The target is a bacterial DUF302 domain-containing protein.

Target sequence: MDQFFILDTPKSFEEASAALQEAVLDQGFGVLAVHDLGNTLRSKGLPFPEQCRIFEVCNPQQAAAVLSTTMALNMALPCRISIYTEAGQTRIGMIRPEAMLASLSADPSLREVARAVEASTTAIIEAAAAWPSVSTSLSG

Starting nanobody, numbered sequentially along the chain: QLQLVESGGGLVQAGGSMRLSCAASRNVANEHMGWHRQAPGKQRELVAKIHRGDTDYADSVKGRFTISRDNTKNTVYLQMNSLKVEDTAVYYCAAQVDSEYKVYWGQGTQVTVSS

Predicted starting complex, target first:
């Protein structure tokens, strides 16, 4: 099983970022933080030509369910979804939550919750990666 | 691998017409296909998309541009009428192949509209 779930998108990096924020809200998740790793590296003087932005996203009910099995799993939360560029292509992806959580805990009750988390984050990524809106007149 | 090759670009006077073609190296009848454009100093924007028989257009080109496809030739077209100087851009063909989670792009074709 591949540890990553990654989709190409025809959207630009900034279009994908806006779409991801919308998809997170549409799925009942919240965006807790956004880290512009690419800008941070460049601001420190490192030659880093690609764009990379990390979104911390959370569904409180799913997070509580994960933590009710073992509090130590907080260190694997919240879910992180990345948007980045590579070889001229915009990509959206994540480490698969099911595999990651299974590697950290053998608790059988975690398995069903972890599958639900991955189903939600997969749906978010798929929605964000879909074709961009044809109405782009709001862009400056 | 899917290859997309655009053709048909060039220089045209404002008010004129031009047709772009995008030839795919294999069957794309069920894939989402579309045209994007990028003018100097601007973000790349979606111009038109087609999925089977469903089409949609950017507001800036509605009524002037028509996307179509010929599945017997694995080719998608963009008919551009009543061209304006602001339509000047590099036009890219794209195909989103859902079963592969991939988007394929052509190399682009320049369209220049002179006043």
């Amino acid at each position: 099983m591949d540890q990553f779930f990654i989709l190409d998108t025809p959207k630009s990096f900034e279009e994908a970022s806006a779409a991801l924020q919308e998809a997170v809200l549409d799925q009942g998740f919240g965006v807790l933080a956004v880290h512009d790793l690419g800008n941070t590296l460049r601001s420190k003087g490192l030659p880093f030509p690609e764009q990379c932005r990390i979104f911390e996203v959370c569904n409180p009910q799913q997070a509580a369910a994960v933590l009710s099995t073992t509090m130590a799993l907080n260190m694997a939360l919240p879910c992180r979804i990345s948007i980045y560029t590579e070889a001229g292509q915009t990509r959206i992806g994540m480490i698969r939550p099911e595999a990651m959580l299974a590697s950290l805990s053998a608790d059988p009750s975690l398995r069903e919750v972890a599958r639900a988390v991955e189903a939600s984050t997969t749906a978010i990524i798929e929605a964000a990666a879909a074709w961009p809106s044809v109405s782009t007149s709001l862009s400056g | 691998q899917l290859q997309l090759v655009e053709s048909g670009g060039g220089l045209v006077q404002a008010g004129g017409s031009m047709r772009l073609s995008c030839a795919a190296s294999r069957n794309v009848a069920n894939e989402h296909m579309g045209w994007h454009r990028q003018a100097p100093g601007k973000q790349r924007e979606l111009v038109a998309k087609i999925h089977r028989g469903d089409t949609d257009y950017a507001d800036s080109v509605k009524g002037r541009f028509t996307i179509s496809r010929d599945n017997t030739k694995n080719t998608v077209y963009l008919q551009m009428n009543s061209l304006k100087v602001e339509d000047t851009a590099v036009y890219y063909c794209a195909a989103q192949v859902d079963s592969e989670y991939k988007v394929y792009w052509g190399q682009g074709t320049q369209v220049t509209v002179s006043s």

All structures and binding outcomes here are computed predictions, and none comes from an assay.

The first variant changes the binder's tyrosine 57 to phenylalanine in CDR2 and tyrosine 101 to isoleucine in CDR3. Tyr57 grazes target Val134, while Tyr101 lies against target Phe5 and Leu7 and shares a backbone hydrogen bond with Asp8. In predicted binding, the starting design has a large advantage and remains the incumbent. The variant cannot be placed reliably on the target. A β-branched residue may fit poorly at 101, but neither change is tested alone.

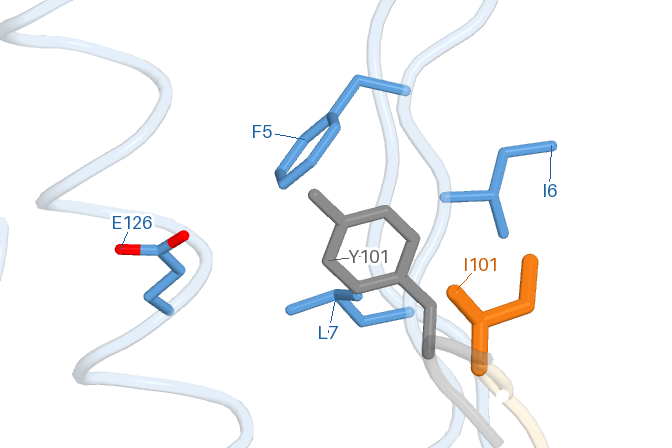
Tyrosine 101 to isoleucine near target Phe5, Ile6 and Leu7, with the old side chain gray, the new one orange and target residues blue. Throughout, dashed lines are the polar contacts of just the one model drawn; the text counts only contacts that most of the models share.

In CDR3, lysine 102 goes to arginine and valine 103 to leucine. Lys102 rests on target Asp8, near the like charge of Arg91; Val103 hydrogen-bonds through its backbone to target Asp8 and touches Asp8, Thr9 and Pro10. Next to the incumbent, this variant is predicted to bind better, and both changes carry forward. Leu103 keeps those contacts and also reaches target Gln89 and Trp131, while Arg102 only brushes Asp8. Binder His36 gains contact with target Pro10, and binder Gln96 moves a hydrogen bond from the backbone of target Ala129 to that of Asp8. Leucine's longer reach plausibly helps, though arginine may contribute.

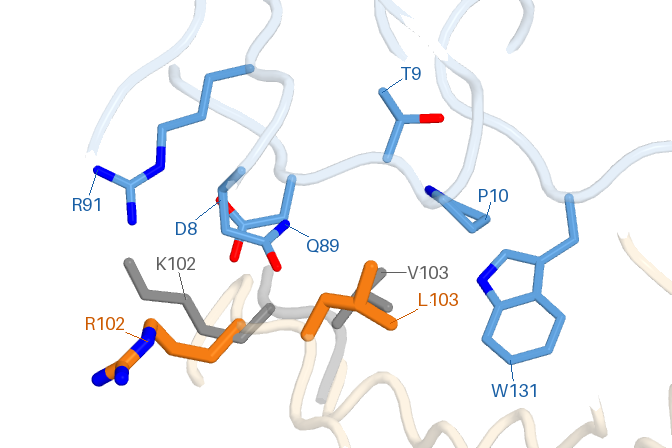
Valine 103 to leucine and lysine 102 to arginine, with target Asp8, Pro10, Gln89, Arg91 and Trp131.

Lysine 49 to serine, in CDR2, comes with arginine 102 to asparagine. Lys49 lies against target Trp131 and hydrogen-bonds to the Pro132 backbone; Arg102 skims target Asp8. This variant should bind less tightly than the incumbent. Ser49 still touches Trp131 but loses the hydrogen bond, probably because it is too short, and Asn102 stays marginal. A new bond from the Leu103 backbone to target Gln89 apparently does not compensate.

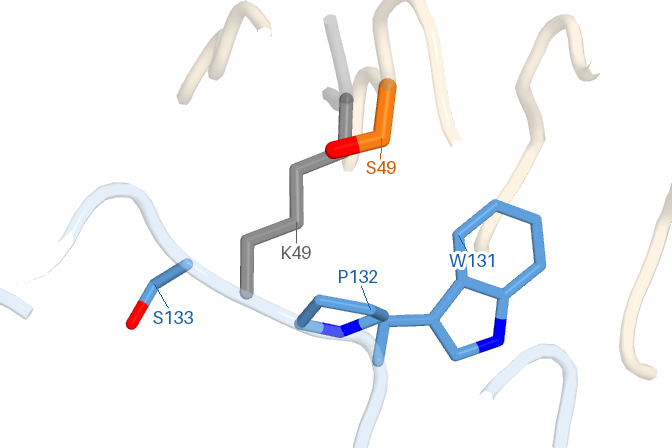
Lysine 49 to serine, with target Trp131, Pro132 and Ser133.

Alanine 58 to serine, in CDR2, is paired with leucine 103 to isoleucine. Ala58 grazes target Val134, whereas Leu103 spans target Asp8, Thr9, Pro10, Gln89 and Trp131. In computed binding, the advantage goes to the incumbent. No dependable pose emerges, so contacts cannot explain the loss.

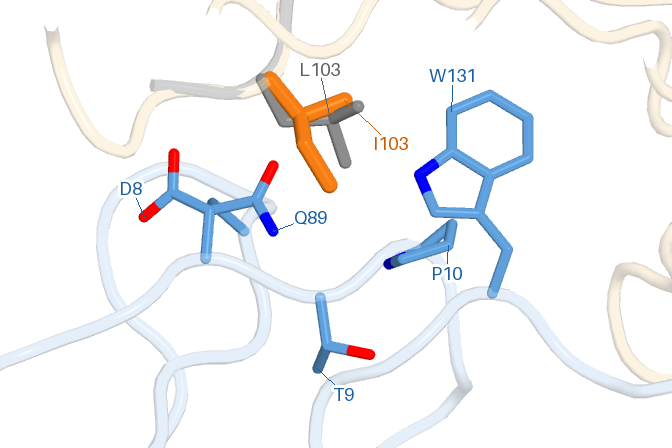
Leucine 103 to isoleucine, with target Asp8, Thr9, Pro10, Gln89 and Trp131.

Next come glycine 34 to tyrosine in CDR1 and aspartate 56 to asparagine in CDR2. Gly34 lightly touches target Trp131, as Asp56 does target Val134 and Ser135. Beside the incumbent, the variant is predicted to bind far worse. Its placement is uncertain, but a large ring replacing glycine could crowd Trp131.

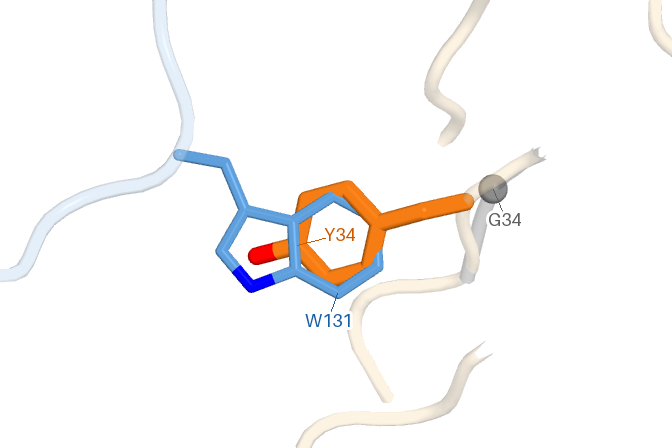
Glycine 34 to tyrosine beside target Trp131, overlaid on the incumbent's pose.

Aspartate 54 to glutamate, in CDR2, accompanies leucine 103 to phenylalanine. Asp54 has no lasting target contact, and Leu103 sits among target Pro10, Gln89 and Trp131. The variant should bind far less tightly than the incumbent. It finds no convincing pose. Since position 54 lies off the interface, a ring too bulky for the leucine site is the likelier cause.

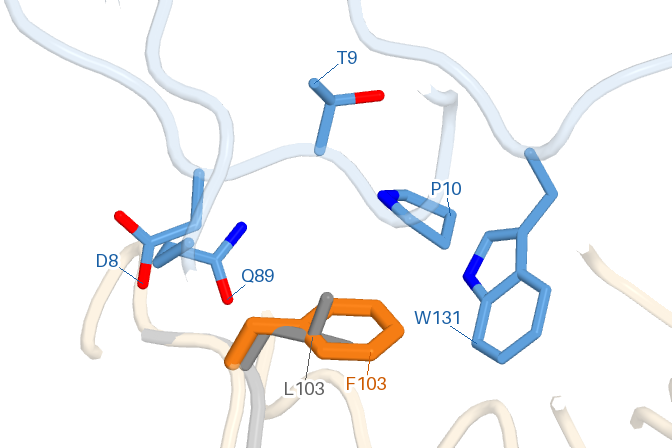
Leucine 103 to phenylalanine, with target Pro10, Gln89 and Trp131.

Another variant combines aspartate 54 to phenylalanine with tyrosine 101 to isoleucine. Asp54 makes no consistent contact, while Tyr101 covers target Phe5 and Leu7. Predicted binding favors the incumbent by a wide margin, and the variant's complex is unresolved. Both variants carrying Ile101 fare badly, which casts suspicion on it without isolating it.

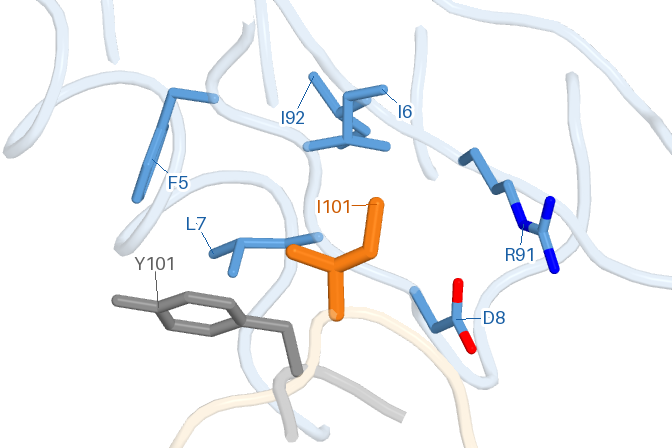
Tyrosine 101 to isoleucine, overlaid on the incumbent's pose near target Phe5, Ile6, Leu7 and Asp8.

Glycine 53 to threonine, in CDR2, is tried with leucine 103 to isoleucine. Gly53 has no regular partner on the target; Leu103 extends from target Asp8 to Gln89 and Trp131. Next to the incumbent, the variant binds worse in the model. Thr53 gains no steady contact. Ile103 holds target Asp8, Thr9 and Pro10 but loses Gln89 and Trp131, and binder Gln96 loses its bond to the Asp8 backbone. Branching close to the backbone seems to leave isoleucine with valine's limited reach.

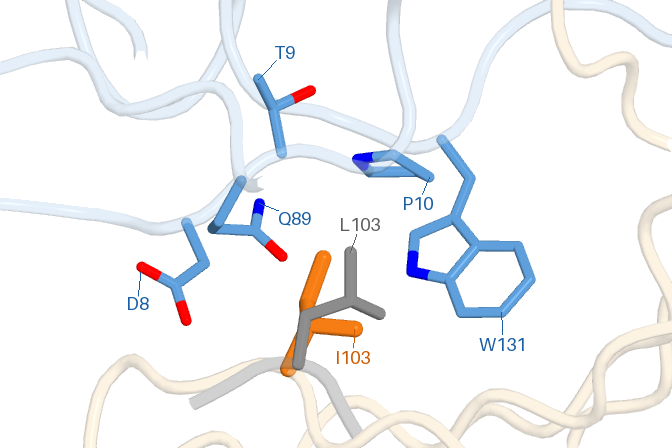
Leucine 103 to isoleucine among target Asp8, Pro10, Gln89 and Trp131.

Aspartate 56 to isoleucine joins leucine 103 to glutamine. Asp56 skims target Val134 and Ser135, and Leu103 meets the rings of target Pro10 and Trp131. This variant should bind much less tightly than the incumbent. There is no reliable structure to inspect, but burying a polar amide between those rings is probably costly.

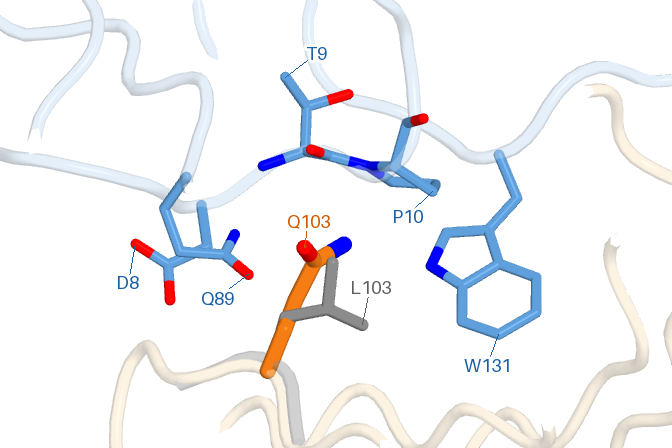
Leucine 103 to glutamine, overlaid on the incumbent's pose with target Pro10, Gln89 and Trp131.

The next changes are tyrosine 57 to methionine and tyrosine 101 to arginine. Tyr57 brushes target Val134 and Ser135, and Tyr101 rests on target Phe5 and Leu7. In predicted binding, a large advantage goes to the variant, which becomes the incumbent. Met57 remains peripheral. Arg101 keeps the packing, hydrogen-bonds to the backbone of target Ile6 and pairs backbone to backbone with Asp8, despite the nearby positive charge of target Arg96. A long aliphatic stem with a hydrogen-donating tip appears to suit this strand, although the methionine's share is unknown.

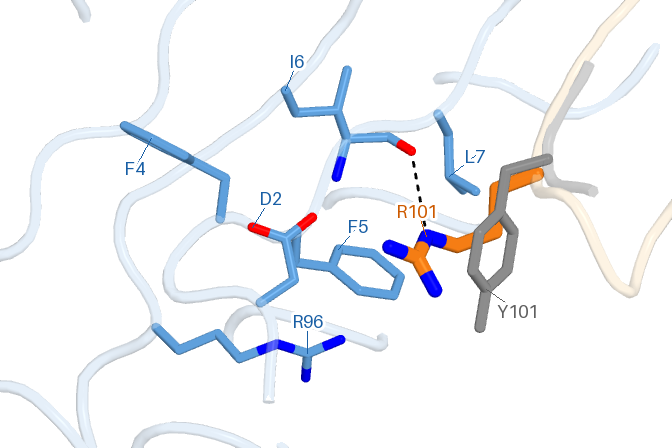
Tyrosine 101 to arginine, with target Asp2, Phe5, Ile6, Leu7 and Arg96.

Within CDR3, alanine 94 goes to asparagine and glutamine 96 to phenylalanine. Both original residues press against target Trp131, and Gln96 hydrogen-bonds to it and to the target's Asp8 backbone. Compared with the incumbent, the variant is expected to bind far worse. No pose is trustworthy. Phenylalanine cannot make glutamine's side-chain bonds, and asparagine may overfill alanine's space, so either could be responsible.

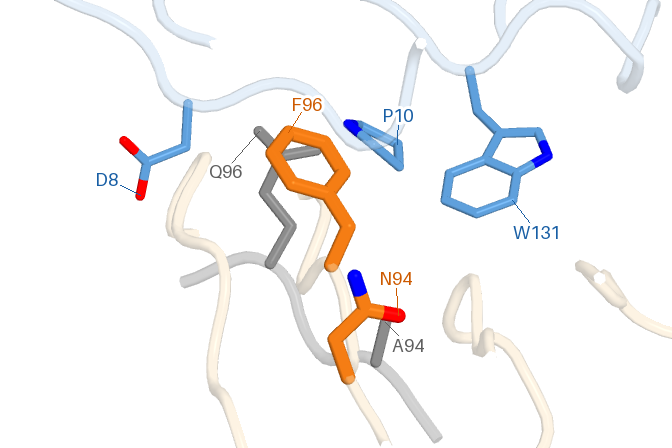
Glutamine 96 to phenylalanine and alanine 94 to asparagine, with target Asp8, Pro10 and Trp131.

Glycine 34 to proline is combined with aspartate 56 to isoleucine. Gly34 grazes target Trp131; in this incumbent, Asp56 lies against target Val134 and hydrogen-bonds to the Ser135 backbone. The variant should bind far less tightly than the incumbent. Its position on the target is unclear. Proline may distort the binder's backbone, and isoleucine has no polar group to replace the carboxylate.

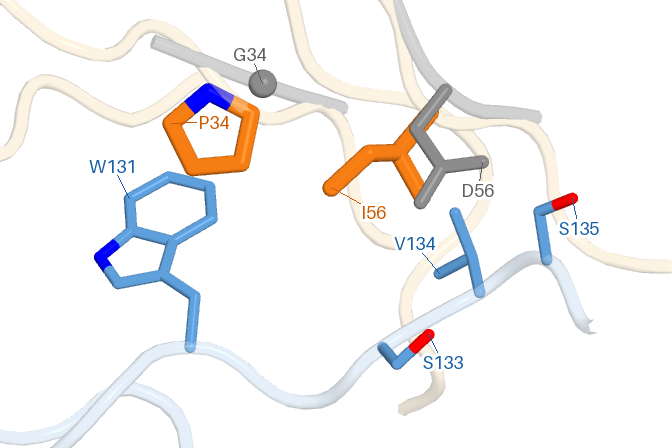
Aspartate 56 to isoleucine and glycine 34 to proline, overlaid on the incumbent's pose with target Trp131, Val134 and Ser135.

Arginine 102 to phenylalanine comes with leucine 103 to tyrosine. Arg102 now forms a salt bridge with target Asp8, close to Arg91, and Leu103 occupies its site beside target Pro10 and Trp131. Computed binding strongly favors the incumbent. The variant has no settled pose, but it removes the charge needed for the salt bridge, and tyrosine, like phenylalanine, may be too large at 103.

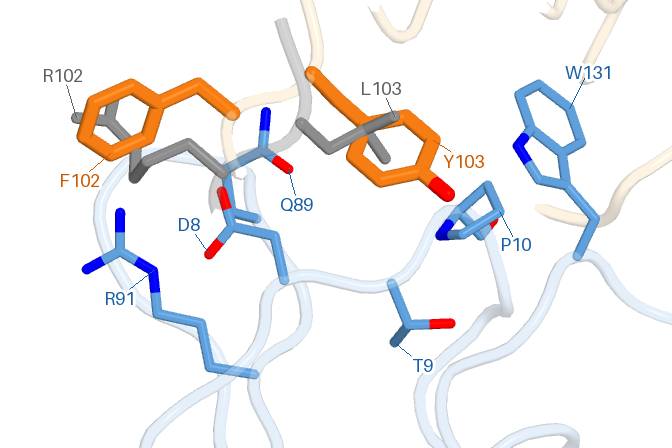
Leucine 103 to tyrosine and arginine 102 to phenylalanine, with target Asp8, Pro10, Arg91 and Trp131.

Glutamine 96 to tyrosine is paired with arginine 101 to lysine. Binder Gln96 links target Asp8 and Trp131, while Arg101 runs along target Phe5 to Asp8. Next to the incumbent, this variant is predicted to bind far worse. It cannot be positioned with confidence. An aromatic residue at 96 is again suspect, so the result says little about lysine itself.

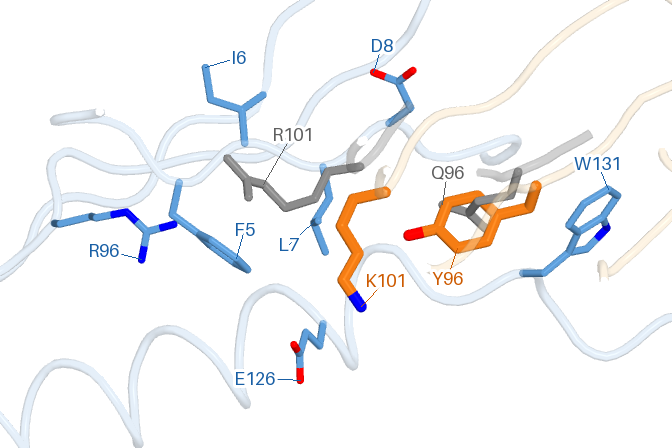
Arginine 101 to lysine and glutamine 96 to tyrosine, with target Phe5, Ile6, Leu7, Asp8 and Trp131.

In CDR2, aspartate 56 goes to threonine and alanine 58 to glycine. Both original residues now contact target Val134, and Asp56 also bonds to the target's Ser135 backbone. The variant should bind much more weakly than the incumbent. Without a credible pose, lost contact with this target loop and added flexibility from glycine are only possibilities.

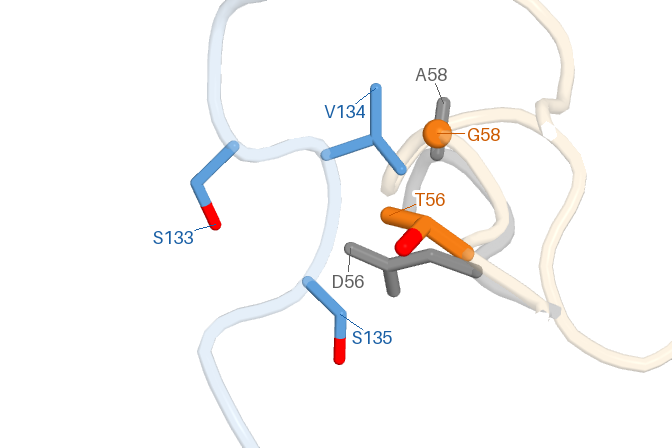
Aspartate 56 to threonine and alanine 58 to glycine, overlaid on the incumbent's pose with target Ser133, Val134 and Ser135.

Aspartate 56 to glutamate accompanies leucine 103 to isoleucine. Asp56 engages target Val134 and Ser135, and Leu103 reaches from target Asp8 to Gln89 and Trp131. Predicted binding is about a tie, and the incumbent stays. Glu56 touches Val134 and hydrogen-bonds to its backbone, while Ile103 again misses Gln89 and Trp131. Glutamate may offset that loss, or the incumbent's Arg101 may make it easier to tolerate.

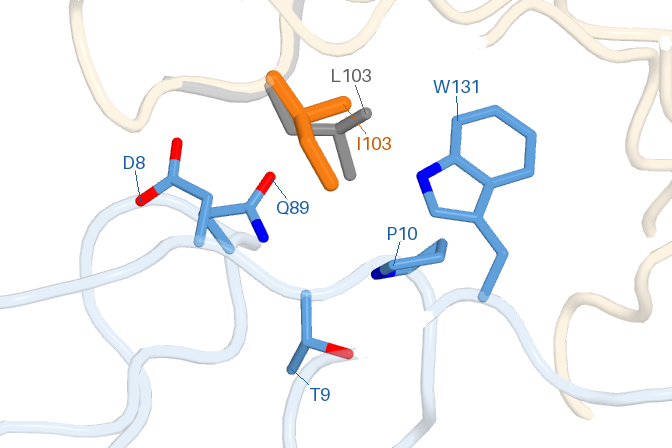
Leucine 103 to isoleucine beside target Asp8, Thr9, Pro10, Gln89 and Trp131.

Methionine 57 to tyrosine, a return to the starting residue, is tried with leucine 103 to threonine. Met57 only skims target Val134 and Ser135, whereas Leu103 nestles against target Pro10, Gln89 and Trp131. Beside the incumbent, the variant binds far worse in the model. No clear pose results. Threonine is probably too short and polar for this site, though the reversion may also matter.

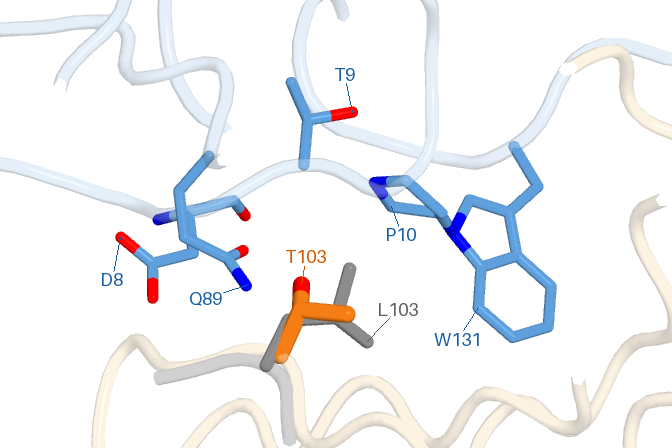
Leucine 103 to threonine, with target Pro10, Gln89 and Trp131.

Histidine 32 to isoleucine in CDR1 joins aspartate 98 to lysine in CDR3. His32 leans on target Trp131, and Asp98 has no persistent target contact. The variant should bind more tightly than the incumbent, and it takes over. Ile32 also rests on Trp131, and Lys98 finds no steady partner, so these contacts do not explain the gain. A more hydrophobic neighbor for the tryptophan or the shift in charge could contribute.

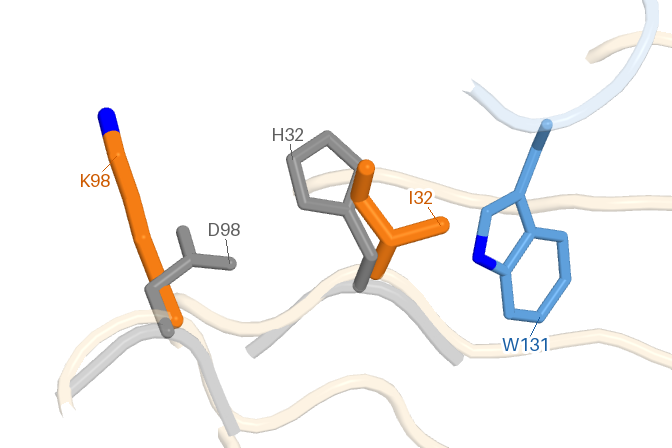
Histidine 32 to isoleucine and aspartate 98 to lysine, with target Trp131.

This variant is the best overall and is predicted to bind far better than the start, with a confidently modelled interface. It carries six changes: histidine 32 to isoleucine, tyrosine 57 to methionine, aspartate 98 to lysine, tyrosine 101 to arginine, lysine 102 to arginine and valine 103 to leucine.

Final sequence: QLQLVESGGGLVQAGGSMRLSCAASRNVANEIMGWHRQAPGKQRELVAKIHRGDTDMADSVKGRFTISRDNTKNTVYLQMNSLKVEDTAVYYCAAQVKSERRLYWGQGTQVTVSS

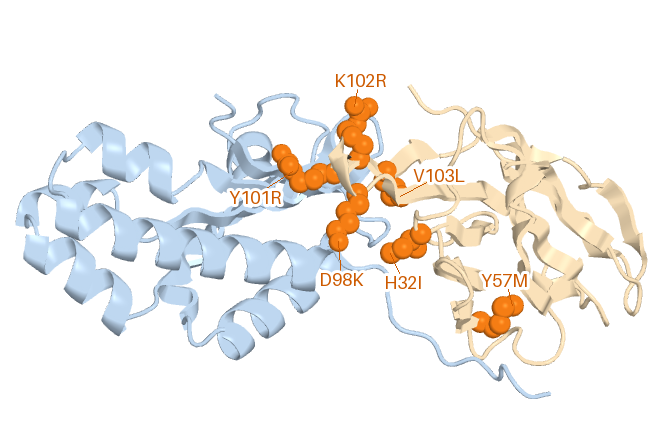
The final complex, with the target pale blue, the binder pale orange and side chains that differ from the start as orange spheres.

The predictions favor a binder that surrounds target Trp131 while following the target from Phe5 to Pro10. Binder Ile32, His36, Leu46, Lys49, Ala94, Gln96 and Leu103 enclose the tryptophan, and framework Trp105 meets target Pro10 and Gln89. Along the strand, binder Arg101 combines packing with hydrogen bonds to the backbone, and in the final model it adds a salt bridge to target Asp2.

Because changes come in pairs, the preferences at single binder positions are inferences. The predictions favor leucine at 103 for its nonpolar reach, arginine at 101, a hydrogen-bonding glutamine at 96, a long donor at 49, small residues at 34 and 94, and aspartate or glutamate at 56 beside target Val134. Isoleucine at 32 and lysine at 98 are favored together. The predictions weigh against aromatic or polar residues at 103, aromatics at 96, isoleucine at 101, tyrosine or proline at 34, and removing the acid at 56.